# Designing a minibinder against FliJ

The target is the bacterial flagellar protein FliJ.

Target sequence: MSKPFEFQLEKVLEYREQLEEQAKGALALAKAARETQAARVTALEEQLRKHLLTENTSHSSANDMWLWRQYKDALTQDLSVERVNLNTLELKLQRCRTEAVERSKEKKLLEKLKATQAKKHHDEENARQEKENDEMATLRYKSQNF

Starting binder: DEVDEALEFLSGAGSSPGMEILGIIVALEEGDFSDAAALSVARRALKRLENADDDDDDDDDAYYFTASERRELIAYLKDYIKDAEDRMRRKARR

Predicted structure:
């Protein structure tokens, strides 16, 4: 007759599982935000690169050269701002990674504890059953000899 | 060895004080410690958890676990200590 295994720290494990899921969700959101911002930076870099290629074909007058420079400077300033925003998102992504790793380590320690206790419980139940079987065999033998 | 992994993780990493408590509990369950050594380590872990309740410290153990988690961990360690003490008393009667 086996006792069911009950893990004394199950509530702690359940809470740490919730924290891991929350940290993984936050990490996924931070990754998506960083990817979106990276695409914006890449688009501006391409716009600037294409604009720089038109330098010799866009200066038929002094006014055309001035307009070309104004747009170049505007793209350069926008790119600077968006790169700062990307760096901010990269820092947030690193914090989310660190948090997710920490929550995963906590959960894994509790899972290892649960697995170890479950194995010890299983081994103890098997040993108890073998002792009962041996005692029953001994009692039957003695009964037959009388 | 799972116990060796937990101990290496604790010794080689900048583990938080709360992670150290969890690692100690794993090591107690997995270790080849004598009853006397296990009892000493378990009593120290219990004292750290109970002192976090006093609460005028900058001790991160007080804030790492929720109050509910801390109660469960304290109960676990008290049961472990009682069982180890009972085993030692039975051996001493030999």
């Amino acid at each position: 007759m086996s006792k069911p295994f009950e893990f004394q720290l199950e509530k702690v494990l359940e809470y740490r599982e919730q924290l891991e899921e929350q940290a993984k969700g936050a990490l996924a959101l931070a990754k998506a935000a960083r990817e979106t911002q990276a695409a914006r930076v890449t688009a501006l870099e391409e716009q600037l690169r294409k604009h720089l290629l038109t330098e010799n074909t866009s200066h038929s007058s002094a006014n055309d050269m001035w307009l070309w420079r104004q747009y170049k400077d505007a793209l350069t300033q926008d790119l600077s701002v968006e790169r700062v925003n990307l760096n901010t998102l990269e820092l947030k992504l690193q914090r989310c990674r660190t948090e997710a790793v920490e929550r995963s380590k906590e959960k894994k320690l509790l899972e290892k504890l649960k697995a170890t206790q479950a194995k010890k419980h299983h081994d103890e139940e098997n040993a108890r059953q073998e002792k009962e079987n041996d005692e029953m065999a001994t009692l039957r033998y003695k009964s037959q000899n009388f | 060895d799972e116990v060796d992994e937990a101990l290496e993780f604790l010794s080689g990493a900048g583990s938080s004080p709360g992670m150290e408590i969890l690692g100690i509990i794993v090591a107690l369950e997995e270790g080849d410690f004598s009853d006397a050594a296990a009892l000493s380590v378990a009593r120290r872990a219990l004292k750290r958890l109970e002192n976090a309740d006093d609460d005028d410290d900058d001790d991160d153990d007080a804030y790492y676990f929720t109050a509910s988690e801390r109660r469960e961990l304290i109960a676990y360690l008290k049961d472990y200590i009682k069982d180890a003490e009972d085993r030692m008393r039975r051996k001493a009667r030999r």

All structures and binding effects described here are inferred by computation, not observed in experiments.

## Helix 2 and the loop before helix 4

What do p.Met19Asn and p.Phe65Glu do to the binder? Met19, in helix 2, rests on the target's Lys105, Glu106 and Leu109, while Phe65, in the loop, grazes the target's Arg16. The pair is expected to hurt badly. No reliable bound structure emerges, perhaps because two hydrophobic side chains turn polar at once.

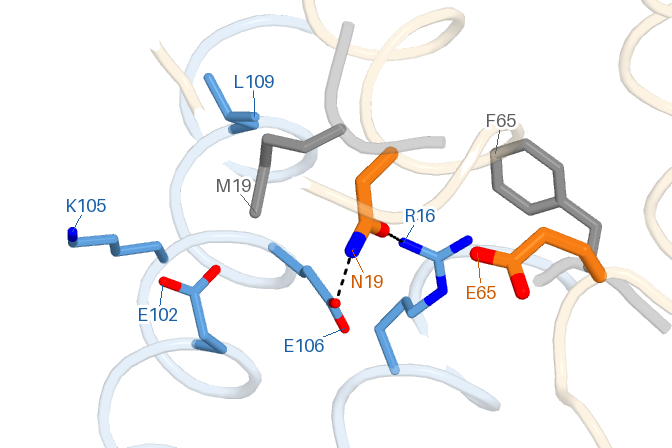
p.Met19Asn and p.Phe65Glu with the target's Arg16, Lys105, Glu106 and Leu109, showing old side chains in gray, new ones in orange and target residues in blue. Dashes in these pictures mark polar contacts in a single prediction; the description keeps to bonds found in a majority of the models.

How about p.Glu29Ala with p.Thr66Pro? Glu29 lies against the target's Leu113, Thr116 and Gln117, and makes a salt bridge and a backbone hydrogen bond with its Lys120. Thr66 leans on the target's Tyr15. Predicted binding hardly moves, so the starting design stays. Pro66 keeps the Tyr15 contact, but Ala29 only brushes Leu113 and Thr116, and the binder's Leu22 leaves the target's Leu110. The salt bridge seems dispensable here.

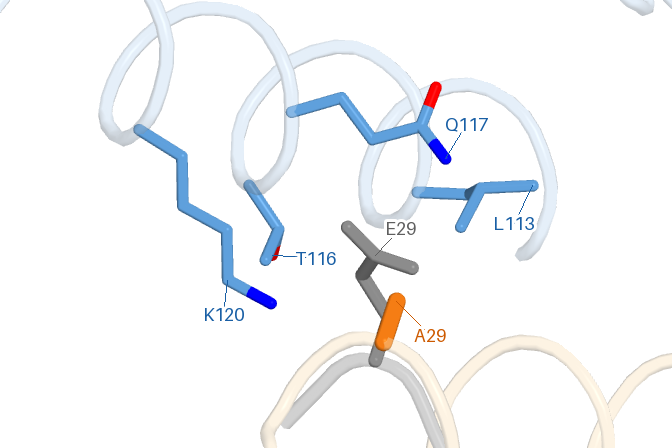
p.Glu29Ala beside the target's Leu113, Thr116, Gln117 and Lys120.

What follows from p.Gly23Ala, p.Glu30Ile, p.Phe65Leu and p.Leu73Val? Gly23 and Phe65 skim the target's Leu109 and Arg16, Glu30 hydrogen-bonds to its Thr116, and Leu73 sits on its Leu9. This is an about equal predicted binder, and is not kept. Ile30 and the binder's Phe9 pick up the target's Lys112 and Lys108, while Val73, Met19 and Glu29 lose some packing. Gains and losses may cancel.

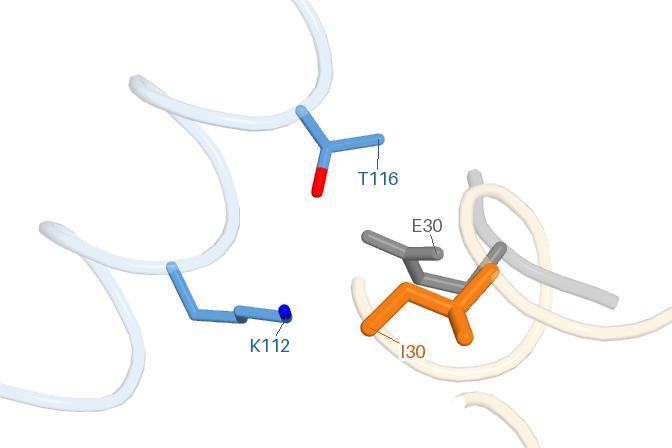
p.Glu30Ile with the target's Lys112 and Thr116.

## Helix 4 and the binder's glutamates

Where do p.Phe9Tyr, p.Glu69Lys, p.Glu72Gln and p.Leu73Ile lead? The binder's Phe9 has no lasting contact. In helix 4, Glu69 lies on the target's Val12 and Tyr15 and pairs with its Arg16, while Glu72 and Leu73 cover its Val12 and Leu9. The result is a far poorer predicted binder, with no dependable placement. Lysine facing arginine would turn attraction into repulsion, although the other edits may contribute.

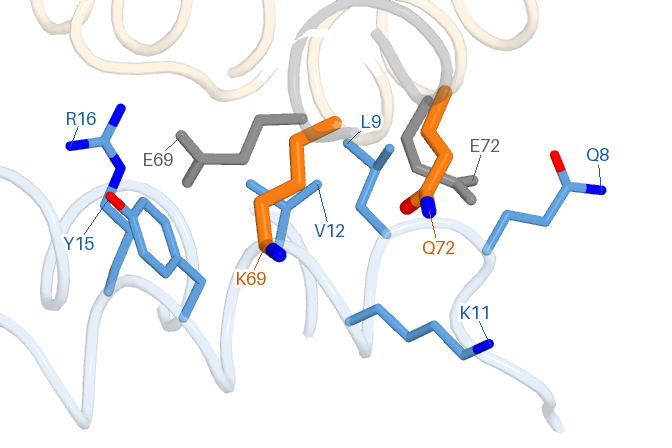
p.Glu69Lys and p.Glu72Gln near the target's Leu9, Val12, Tyr15 and Arg16.

And p.Phe9Gln, p.Glu30Arg, p.Phe65Asp and p.Glu72Phe? Phe9 makes no steady contact, while Glu30, Phe65 and Glu72 meet the target's Thr116, Arg16 and Val12, respectively. These edits are expected to hurt greatly. The complex becomes uncertain, leaving no contacts to explain why. Position 65 again turns acidic, and Arg30 may be repelled by nearby target lysines.

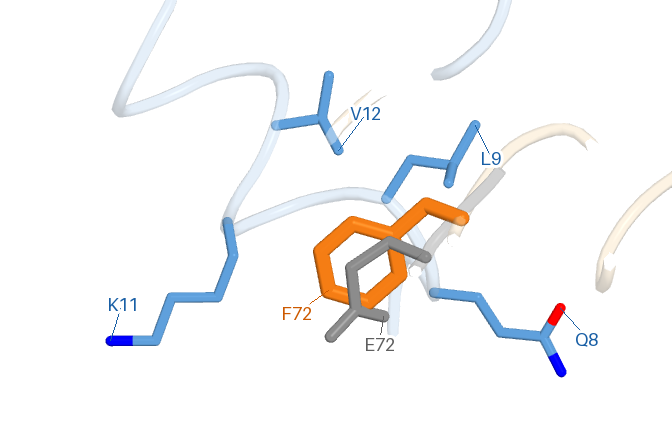
p.Glu72Phe with the target's Gln8, Leu9, Lys11 and Val12.

Consider p.Phe9Tyr, p.Glu29Leu, p.Phe65Tyr and p.Ala75Ser: what would you expect? Phe9 has no regular partner, Glu29 bridges to the target's Lys120, and Phe65 and Ala75 lightly touch its Arg16 and Gln8. A much poorer predicted binder results, without a trustworthy bound structure. The cause is unclear: the same salt bridge went with little effect in the Ala29 variant.

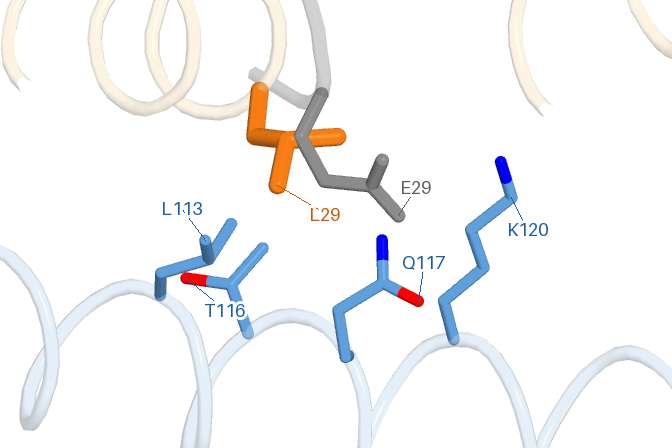
p.Glu29Leu among the target's Leu113, Thr116, Gln117 and Lys120.

What if two glutamates become hydrophobic, through p.Glu29Met and p.Glu69Leu? They pair with the target's Lys120 and Arg16, respectively. This is expected to hurt severely, and the binder finds no convincing position. Both new side chains could pack, but neither can form a salt bridge. Since Ala29 was tolerated, suspicion falls more on position 69.

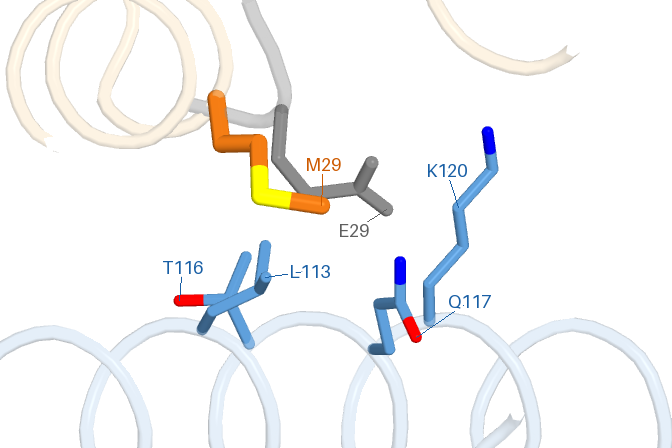
p.Glu29Met beside the target's Leu113, Thr116, Gln117 and Lys120.

## Around Tyr64

How does the binder respond to p.Val26Leu and p.Tyr64Phe? Val26 sits on the target's Leu109. Tyr64 packs against and hydrogen-bonds to the target's Glu106, with a backbone hydrogen bond to its Arg16. Little change in binding is predicted, and neither edit is retained. Leu26 shifts to the target's Lys112 and Leu113. Phe64 keeps the backbone bond and lies against Arg16 and Glu106, suggesting that the hydroxyl is expendable.

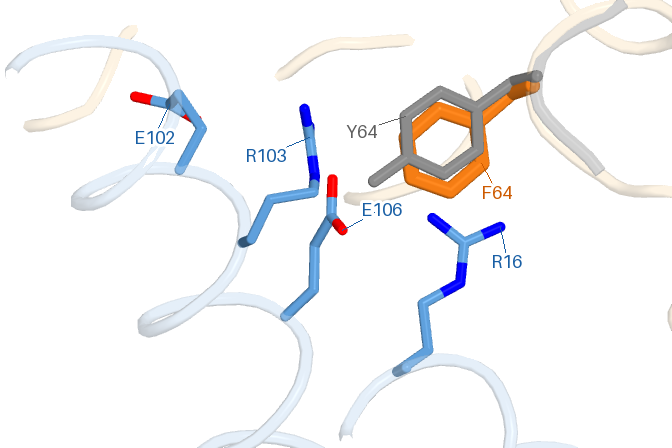
p.Tyr64Phe with the target's Arg16, Glu102, Arg103 and Glu106.

What comes of p.Ala13Ser, p.Asp60Glu, p.Thr66Val and p.Glu72Leu? Ala13 and Asp60 are loop residues without steady contacts, while Thr66 and Glu72 rest on the target's Tyr15 and Val12. Together the edits are expected to help, and all enter the best design so far. The partners stay the same, but Val66 and Leu72 now offer them purely hydrocarbon side chains. That closer chemical match plausibly explains the gain, though no edit is isolated.

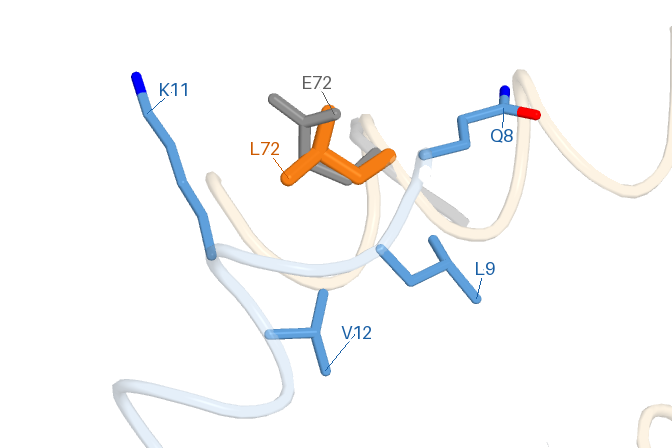
p.Glu72Leu with the target's Gln8, Leu9, Lys11 and Val12.

What happens with p.Ile21Gln and p.Tyr64Gly? Ile21 has no stable target contact, while Tyr64 engages the target's Arg16 and Glu106. The variant is a far poorer predicted binder. Gly64 retains the backbone bond to Arg16 but loses Glu106, and the binder's Glu29 stops packing against the target's Gln117. Losing the ring may loosen the loop, or Gln21 may disturb the binder's own fold.

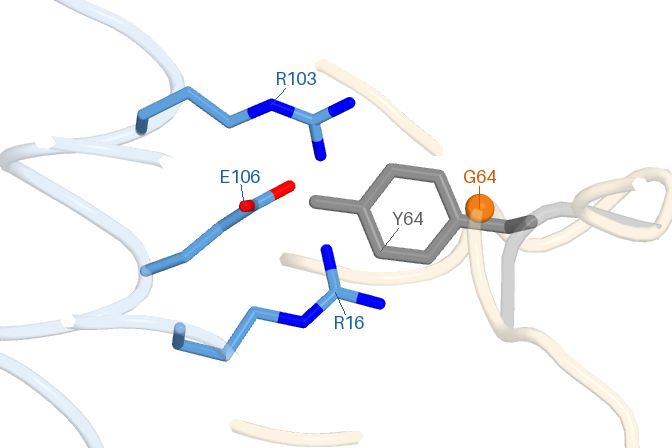
p.Tyr64Gly near the target's Arg16, Arg103 and Glu106.

How do p.Glu30Gln, p.Tyr64Arg, p.Glu69Gln and p.Asp79Ser fare? In the best design so far, Glu30 pairs with the target's Lys112, Tyr64 and Glu69 hold its Arg16, and Asp79 brushes its Gln8. Expect them to hurt considerably: no credible complex is modelled. Removing three negative charges and adding a positive one probably suits this basic surface poorly.

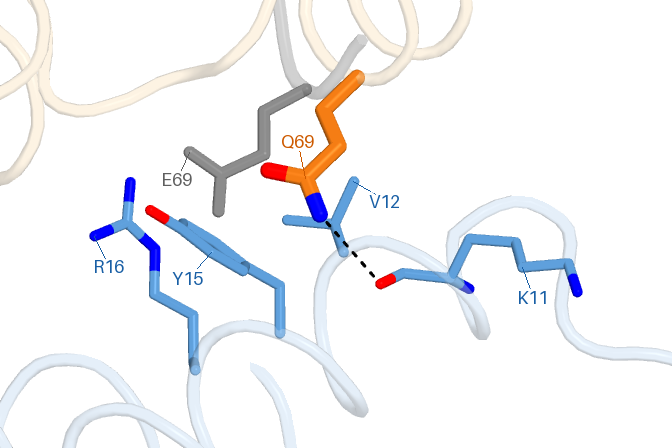
p.Glu69Gln with the target's Lys11, Val12, Tyr15 and Arg16.

## Packing along helices 2 and 4

What about p.Leu22Phe, p.Val26Phe, p.Glu30Ser and p.Glu69Arg? Leu22 contacts the target's Glu106, Leu109 and Leu110, and Val26 its Leu109 and Lys112. Glu30 and Glu69 pair with its Lys112 and Arg16. This makes a much poorer predicted binder, whose placement is unresolved. The rings may crowd the interface, and Arg69 would face a like charge.

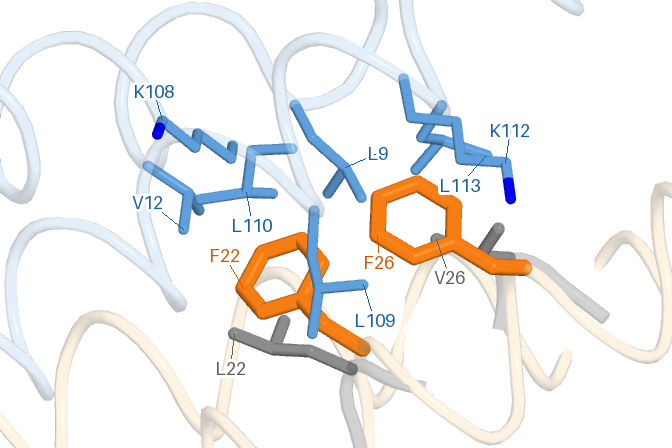
p.Leu22Phe and p.Val26Phe, laid onto the earlier design's pose, near the target's Leu109, Leu110, Lys112 and Leu113.

Take p.Glu30Phe, p.Val66Ile, p.Glu69Lys and p.Leu73Val: which way do they go? The glutamates bridge to the target's Lys112 and Arg16, and Val66 and Leu73 cover its Tyr15 and Leu9. The combination is expected to hurt sharply, and no bound arrangement is convincing. Val73 and a hydrophobic residue at 30 were tolerated earlier, so charge reversal at 69 is the likeliest cause.

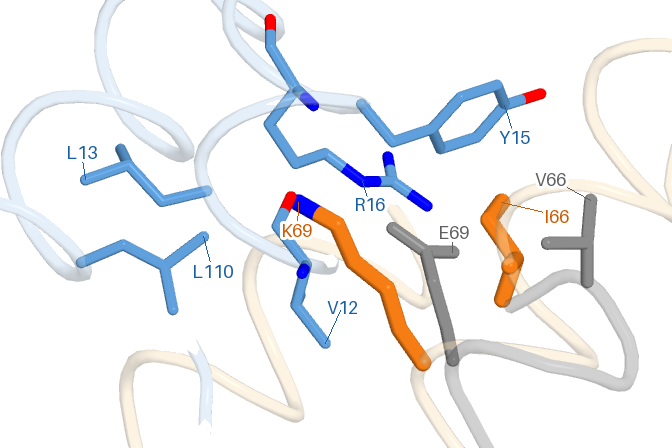
p.Glu69Lys and p.Val66Ile, laid onto the earlier design's pose, near the target's Val12, Tyr15 and Arg16.

What do the shorter side chains of p.Ser13Ala, p.Met19Ala, p.Glu30Asp and p.Leu72Ala bring? Ser13 has no steady partner. Met19 spans the target's Glu102, Lys105, Glu106 and Leu109, Glu30 pairs with its Lys112, and Leu72 covers its Val12. Predicted binding is essentially level, and the edits are dropped. Ala19, Asp30 and Ala72 make only glancing contacts. The contacts do not explain this tolerance, but bulk at 19 and 72 seems optional.

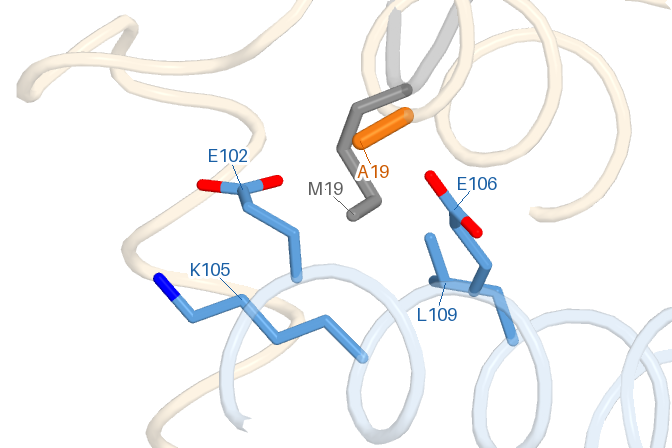
p.Met19Ala with the target's Glu102, Lys105, Glu106 and Leu109.

What is the effect of p.Ile25Leu and p.Tyr63Thr? Ile25 rests on the target's Leu113, and Tyr63, in the loop, has no lasting contact. This is a better predicted binder, and both edits carry forward. Leu25 keeps the same partner, Thr63 stays uninvolved, and the binder's Glu29 gains a hydrogen bond to the target's Gln117. Leucine favors helices more than isoleucine does and may seat helix 2 better, though Thr63 could also matter.

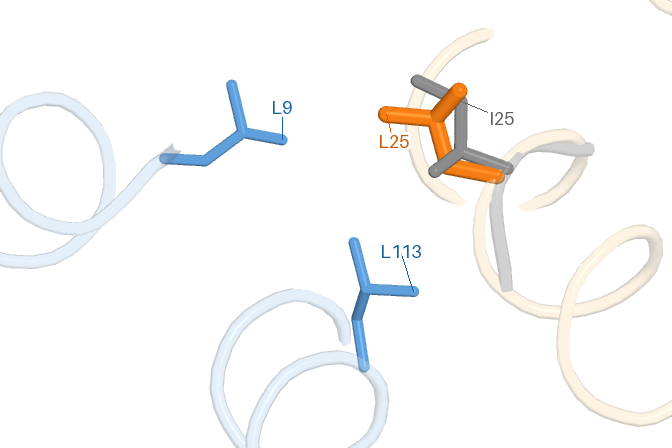
p.Ile25Leu beside the target's Leu9 and Leu113.

How would you judge p.Tyr64His, p.Glu69Met, p.Leu72Val and p.Leu73Arg? Tyr64 contacts the target's Glu106 and Arg16, Glu69 pairs with that arginine, and Leu72 and Leu73 cover its Val12 and Leu9. The set is expected to hurt heavily, and yields no reliable complex. Met69 cannot make the salt bridge, and Arg73 would probably press a charge against a hydrophobic patch.

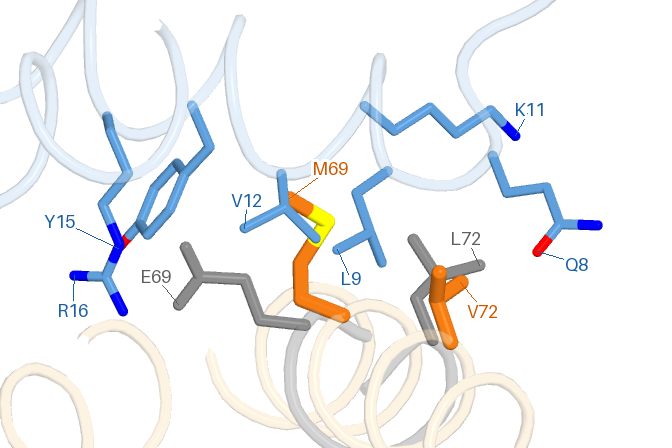
p.Glu69Met and p.Leu72Val near the target's Leu9, Val12, Tyr15 and Arg16.

## Helix 1 and the start of helix 2

Where do p.Leu7Thr, p.Gly18Ala, p.Met19Val and p.Lys78Arg leave the binder? Of the old residues, only Met19 has steady contacts, with the target's Glu102, Lys105, Glu106 and Leu109. The edits are expected to help, and all are kept. Thr7 now reaches Lys105, Ala18 meets Glu106, and Val19 retains Lys105 and Leu109. Arg78 has no steady partner, and the binder's Tyr64 lets go of Glu106. Alanine may steady helix 2 while packing spreads to helix 1, but the credit cannot be divided.

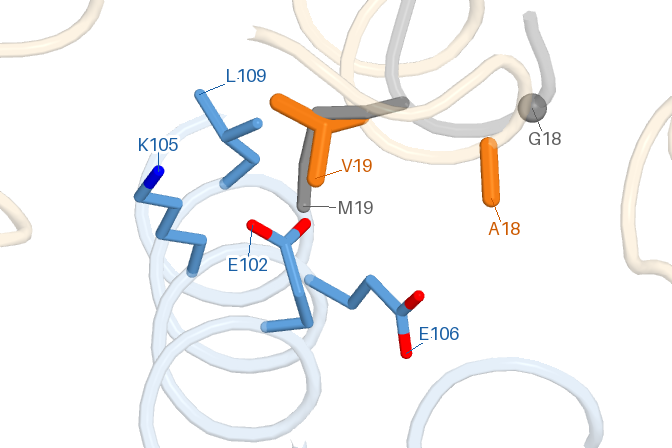
p.Met19Val and p.Gly18Ala with the target's Glu102, Lys105, Glu106 and Leu109.

## What FliJ wants from a binder

This last variant is the best overall, a far better predicted binder than the starting design, with a confidently modelled interface.

Final binder: DEVDEATEFLSGSGSSPAVEILGILVALEEGDFSDAAALSVARRALKRLENADDDDDDDEDATYFVASERRLLIAYLRDYIKDAEDRMRRKARR

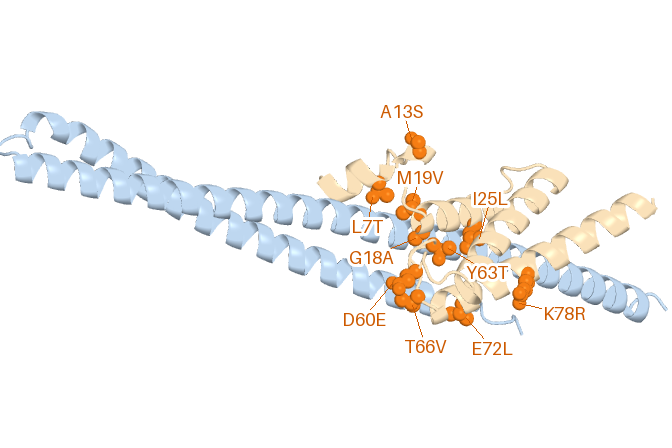
The final complex, with the target pale blue, the binder pale orange and side chains that differ from the start as orange spheres.

The predictions favor modest hydrophobic side chains along helix 2: Ala18, Val19, Leu22, Leu25 and Val26, lining the target from Lys105 to Leu113. On the other target helix, they favor the binder's Val66 against Tyr15, Leu72 against Val12, and Leu73 and Tyr76 against Leu9.

They also favor glutamate at binder position 69, facing the target's Arg16. Every variant replacing it is a far poorer predicted binder, although it never changes alone. The binder's Asp4, Glu30 and Glu29 pair with the target's Lys108, Lys112 and Lys120, but the latter two bridges appear more negotiable. In the loop, tyrosine or phenylalanine suits position 64, and phenylalanine or leucine suits 65.

With the caution that these edits all came in groups, the predictions argue against positive charge at binder positions 30, 64, 69 and 73, glycine at 64, polar side chains at 19 and 65, and aromatic rings at both 22 and 26.